Our target is a polymerase nucleotidyl transferase domain-containing protein from Chromatiaceae: MKTNNPHIPDTQASITEPKACPGADPVIVDCATQLKQALGERLRELWLYGSRACGNARPDSDDDLLVLLDRDVTELRERILDVQVDMLDRHDALVTTLLHTQDDWRQQQGDPLAINIAREAVRL

Our starting binder is a nanobody: EVQLVESGGGVVQPGGSLRLSCAASGFSVSLALMYWYRQAAGIERELIASILLSGRTDYVDSVKGRFTISRDNSENTMYLQMNSLRAEDTGLYYCTAKEVPIRDGIITGSSNYWGQGTLVTVSS

Co-folded model of the target and the binder:
């Protein structure tokens, strides 16, 4: 799509109707499924945030995930990385993670990033 | 300090060949998604080729079969082999990288870098 194309019809629905379910993207659903399987009960919350969550994503935008664990240990980080690499290999999808324990994240709620995430994030 | 330095541009007749190089410093090309863009006068930059961490490549239709993106991890350099050049291929060619560092065992973000460009002129 050309930017600022004056020939765009006034009835183009893509601007007037946001994506109904950002978390329903098959790539995001696959990623969430793999993370839930890999982390099990250690995964307390998983959120999509950033441009993908608010409907402003470009094709080259990252998939930004907030990953809240009960504990942040090396074994779980290795499993997260395996999923991230798999998403690149199978879907050409760059998944970045913001990783915290739930307790640590609770302490971050005054930070500008946490405030923005709280407004826009989609629970996966 | 991160740098991308393009070289290999020049003047060539239609049907000729050029090989562009993009020498990277400050990060490893093996840990980056790398791209070639081109910009003709008065036109927005166009993504023309990509090479992913796995080595998978992709091209815009107008260059498929004529251009080949590759990288040499030992030289930390990306290349664009351009064959069967046409007048329409004239433009400023940029290499770009999306660095995907593994930090503390996971991918937490990415950084986008751009070279200064190398000029390719195809004229009879």
């Amino acid at each position: 799509m050309k930017t600022n194309n004056p020939h765009i019809p006034d009835t183009q629905a893509s601007i007037t109707e946001p994506k109904a379910c950002p978390g329903a993207d098959p790539v995001i659903v696959d990623c969430a499924t793999q993370l839930k399987q890999a982390l099990g009960e250690r995964l307390r919350e998983l959120w999509l945030y950033g441009s993908r969550a608010c409907g402003n994503a470009r094709p080259d935008s990252d998939d930004d995930l907030l990953v809240l664990l009960d504990r942040d240990v090396t074994e779980l980080r290795e499993r997260i990385l395996d999923v991230q690499v798999d998403m690149l290999d199978r879907h050409d999808a760059l998944v970045t993670t913001l990783l915290h324990t739930q307790d640590d994240w609770r302490q971050q709620q005054g930070d500008p990033l946490a405030i923005n995430i709280a407004r826009e994030a989609v629970r996966l | 300090e991160v740098q991308l330095v393009e070289s290999g541009g020049g003047v060539v007749q239609p049907g000729g060949s050029l090989r562009l190089s993009c020498a990277a410093s400050g990060f490893s090309v093996s840990l980056a998604l790398m791209y070639w863009y081109r910009q003709a006068a008065g036109i927005e930059r166009e993504l023309i080729a990509s090479i992913l961490l796995s080595g998978r490549t992709d091209y815009v239709d107008s260059v498929k079969g004529r251009f080949t993106i590759s990288r040499d991890n030992s030289e930390n350099t990306m290349y664009l082999q351009m064959n069967s050049l046409r007048a329409e291929d004239t433009g400023l060619y940029y290499c770009t990288a999306k660095e995907v560092p593994i930090r503390d065992g996971i991918i937490t973000g990415s950084s986008n870098y751009w070279g200064q460009g190398t000029l390719v002129t195809v004229s009879s």

The site combines a helix carrying target Arg77, Ile80, Leu81 and Gln84, a loop with Asp92 and Leu94, and a strand with Thr97 and Leu99. The nanobody's CDR3 makes most of the contacts, while CDR2 meets Asp92. Numbering runs sequentially along each chain, without an antibody scheme. Every structure and outcome here is a computed prediction, with no experiment behind it.

We begin with I106L and S110A, a variant predicted to gain affinity. Binder Leu106 rests on target Arg77, Ile80 and Leu99, as isoleucine did, while Ala110 gives up serine's hydrogen bond to target Asp62. The binder shifts, and its Lys98 trades a salt bridge with Asp62 for one with Asp92. We cannot divide the credit between the mutations, and this variant becomes the current lead.

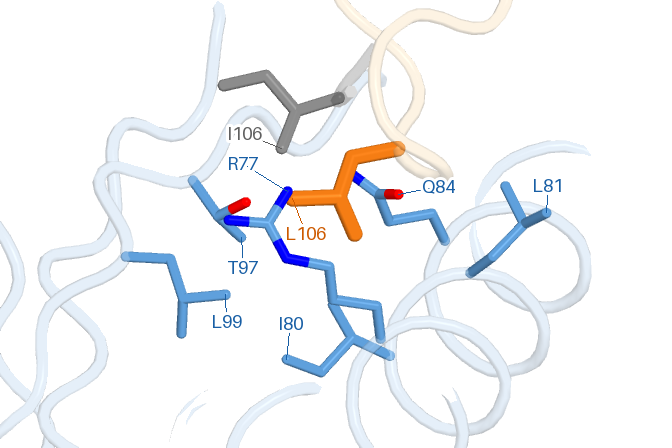
I106L among target Arg77, Ile80, Leu81 and Leu99, with the old side chain overlaid in gray, the new one orange and the target blue. Dashes in these pictures mark polar contacts in a single prediction; some don't hold up in repeat predictions, and the text doesn't count them.

Swapping in T108I is expected to make a stronger binder. Both side chains only graze target Thr96, so although the pose moves, the contacts don't explain the gain. We keep it.

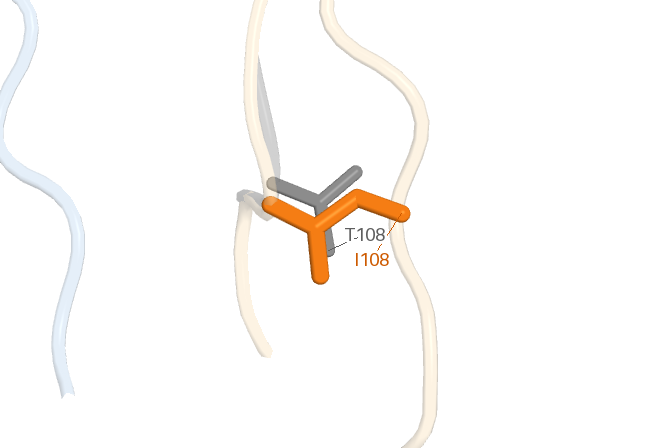
T108I, with no target residue near enough to draw.

With L53S and G109H, the modelled interface is much worse than the current lead's. Binder Leu53 lies against target Val85 and Leu88 and bonds through its backbone to Asp89; serine holds none of these. His109 just brushes target Thr96, and the binder slips, returning Lys98 to Asp62. Lost hydrophobic packing is a plausible cause, but either mutation could be responsible.

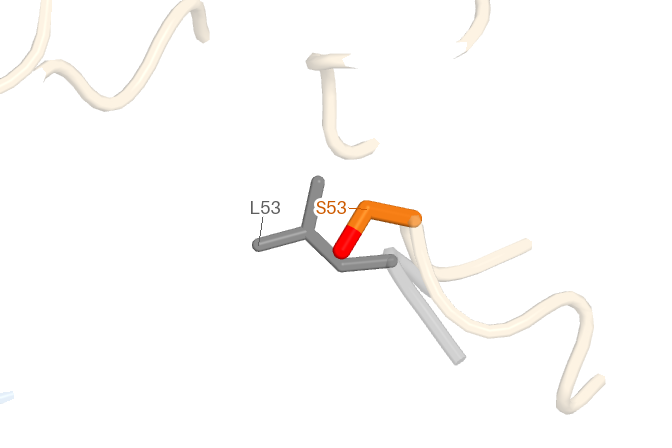
L53S, with the old binder overlaid on the new pose and no target residue within drawing range.

Under L52G, the predicted interface becomes stronger. Removing the side chain largely ends its contact with target Asp89, and binder Tyr35 gains a hydrogen bond to target Asp92. Perhaps a bulky, greasy group is a poor neighbor for that carboxylate. Gly52 joins the current lead.

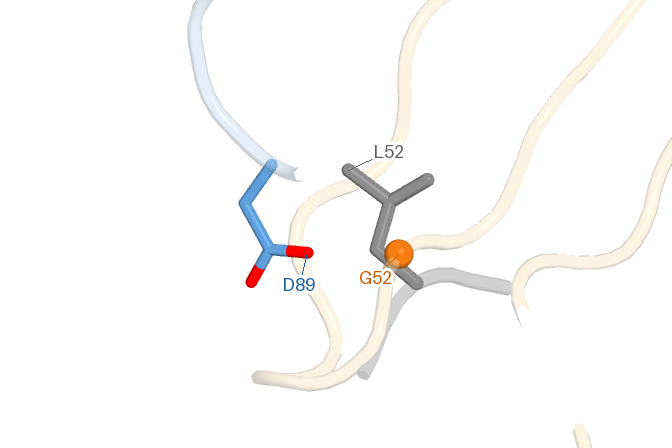
L52G beside target Asp89.

In the G109N variant, the computed interaction is greatly weakened. Glycine lightly touches target Leu94 and Thr96; asparagine grazes only Thr96. The binder moves, its Tyr35 letting go of Asp92 and its Leu53 of Val85 and Asp89. Together with the histidine variant, this suggests that position 109 needs glycine's small size or backbone freedom.

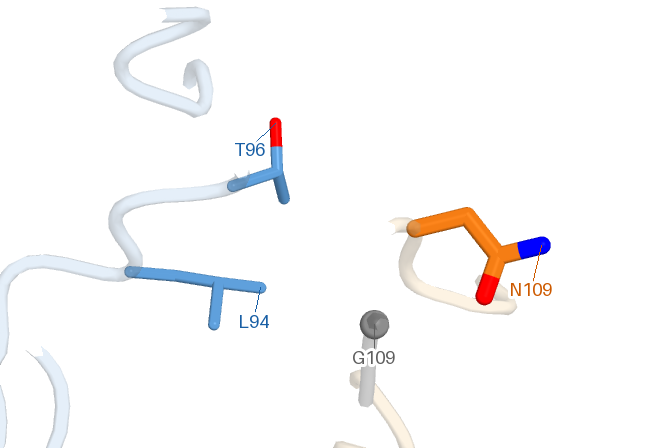
G109N near target Leu94 and Thr96.

The V100L variant is predicted to lose a great deal of affinity. Binder Val100 skims target Leu88, but leucine yields no reliable placement of the binder, so we have no new contacts to interpret.

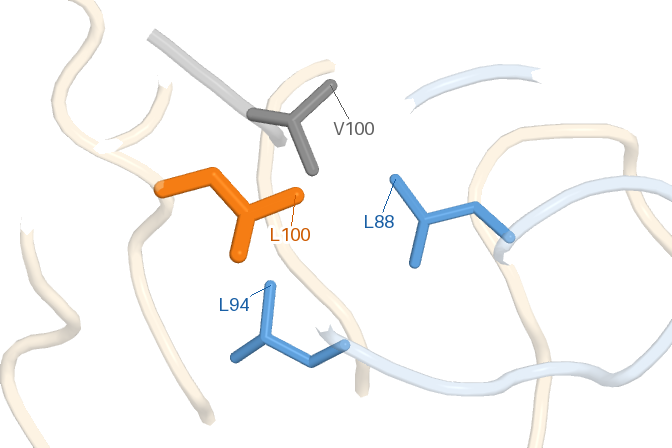
V100L with target Leu88 and Leu94.

Swapping in L53P is expected to leave a far weaker binder. Proline leans on target Leu88, in place of leucine's contact with Val85 and backbone bond to Asp89. Binder Ser54 also loses its bonds to Asp89 as the pose changes. Proline has no amide hydrogen and restricts the backbone, which probably disrupts this grip on the aspartate.

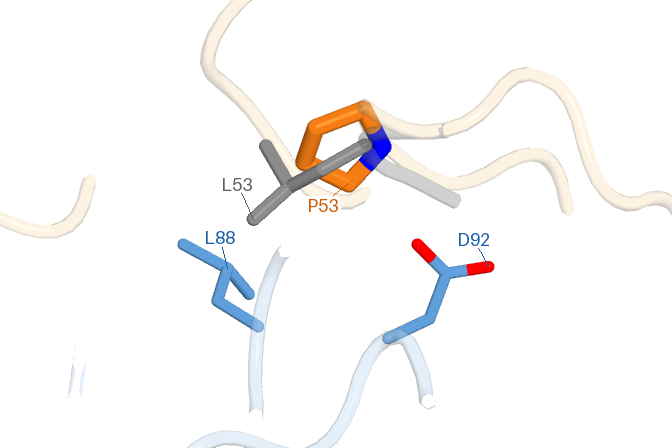
L53P near target Leu88 and Asp92, with the old binder overlaid.

For V100I, the modelled interface is much worse than the current lead's. Isoleucine presses on target Leu88 and Leu94, more contact than valine makes, but the binder shifts and loses the holds of Tyr35 on Asp92 and Leu53 on Val85 and Asp89. Extra local packing seems to cost the wider fit.

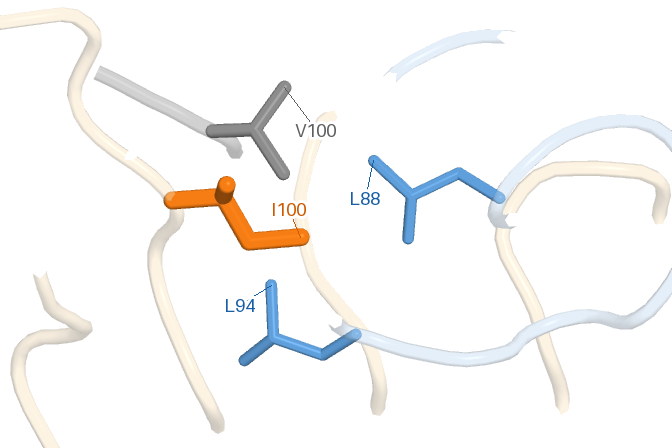
V100I with target Leu88 and Leu94.

Under Y35R and V100L, the predicted interface becomes far weaker. Binder Arg35 replaces tyrosine's hydrogen bond to target Asp92 with a salt bridge, and Leu100 settles against target Leu88. These contacts don't account for the loss, though V100L's result on its own makes it the suspect.

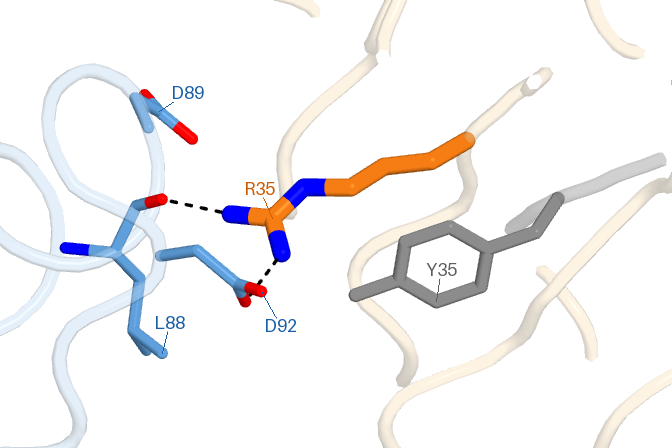
Y35R near target Leu88, Asp89 and Asp92.

In the P101I variant, the computed interaction is strengthened. Neither residue touches the target consistently, and binder Ile102 even loses contact with target Leu81. The effect may be indirect, through the shape of CDR3. We carry Ile101 forward.

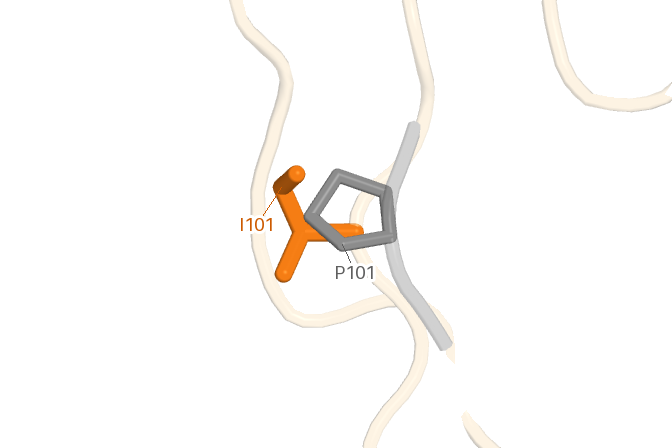
P101I, with no target residue close enough to show.

The variant with L33Y and I107L loses much of its predicted affinity. Binder Tyr33 keeps the contact with target Leu88 and adds a hydrogen bond to Asp89. Binder Leu107 holds target Gln84 but exchanges Leu81 for Leu94. The pose shifts, breaking the backbone bonds from binder Leu53 and Ser54 to Asp89, along with Tyr35's bond to Asp92. Those losses may outweigh the new bond.

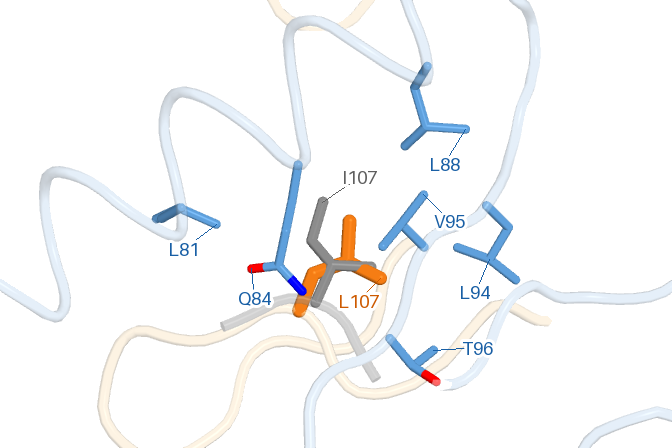
I107L among target Leu81, Gln84, Leu88 and Leu94, with the old binder overlaid.

Swapping in L33I and S54K is expected to give a weaker binder. Its Ile33 still meets target Leu88. Lys54 keeps the backbone bond to target Asp89 and reaches Val85, and binder Arg56 gains a bond to Asp89's backbone. But serine's side-chain bond to Asp89 is gone, which may matter more.

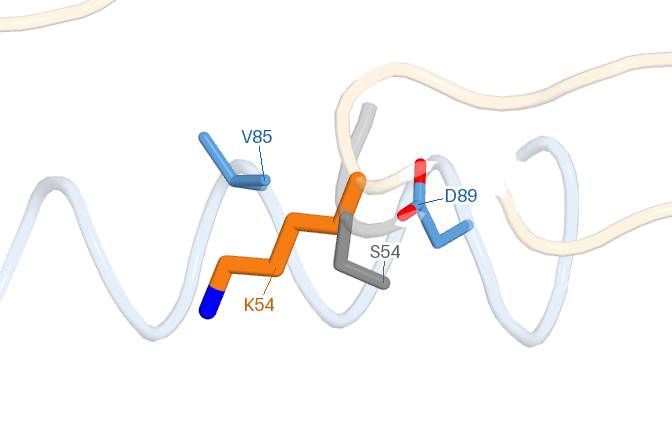
S54K beside target Val85 and Asp89.

For G52E, the modelled interface is far worse than the current lead's. Where glycine hardly touches target Asp89, glutamate brings a second negative charge close. Binder Tyr35 loses Asp92, and Arg56 comes off Asp89. Repulsion is the likely reason, and the earlier leucine suggests bulk is unwelcome too.

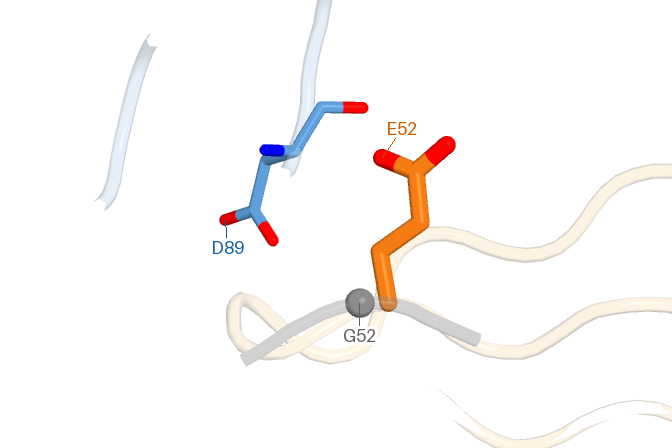
G52E beside target Asp89.

Under I107L and I108T, the predicted interface becomes weaker. Binder Leu107 again keeps target Gln84 and leaves Leu81, this time for Leu88. Thr108 grazes target Thr96 as isoleucine does, but it undoes an earlier gain, so we cannot blame leucine alone.

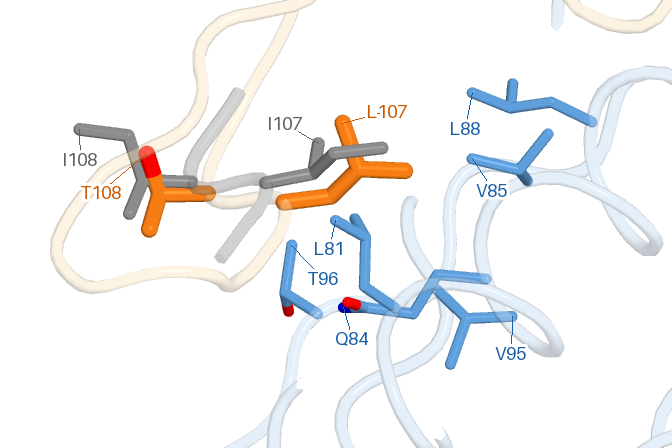
I107L and I108T near target Leu81, Gln84, Leu88 and Thr96, with the old binder overlaid.

In the variant with S54H and G105D, the computed interaction is sharply weakened. Like lysine, His54 touches target Val85 and keeps only the backbone bond to Asp89. Binder Gly105 brushes target Arg77 and Leu81, whereas aspartate sits near the like-charged Glu78. The binder shifts, and its Arg56 leaves Asp89. Both the missing bond and repulsion could contribute.

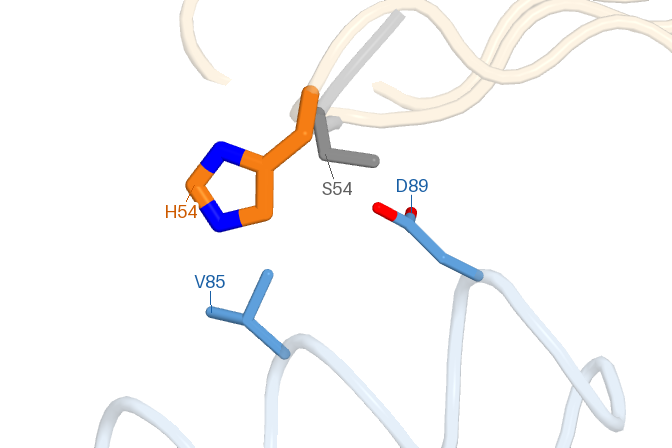
S54H beside target Val85 and Asp89, with the old binder overlaid.

The best design overall thus carries L52G, P101I, I106L, T108I and S110A. Its interface is confidently predicted, and it ranks far above the start: EVQLVESGGGVVQPGGSLRLSCAASGFSVSLALMYWYRQAAGIERELIASIGLSGRTDYVDSVKGRFTISRDNSENTMYLQMNSLRAEDTGLYYCTAKEVIIRDGLIIGASNYWGQGTLVTVSS

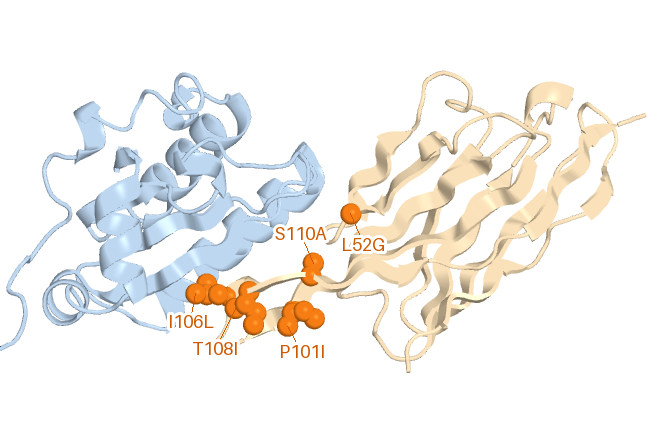
The final complex, with the target pale blue, the binder pale orange and side chains that differ from the start as orange spheres.

So what does this target want? The predictions favor hydrophobic side chains along its helix: binder Leu106 on Arg77, Ile80 and the strand's Leu99, Ile107 on Leu81 and Gln84, Leu53 on Val85, and Leu33 on Leu88. They favor polar partners for its aspartates, with binder Tyr35 and Lys98 at Asp92, and the backbone of positions 53 and 54 plus the serine hydroxyl at Asp89. Binder Ala110 rests on target Leu94, and isoleucine is preferred at 101 and 108 for reasons the contacts leave open.

The predictions also favor keeping the binder small in places, with glycine at 52 and 109 and valine at 100. They argue against proline at 53, against an acidic side chain near target Asp89 and possibly Glu78, and against gaining a local contact at the expense of the bonds to Asp89 and Asp92.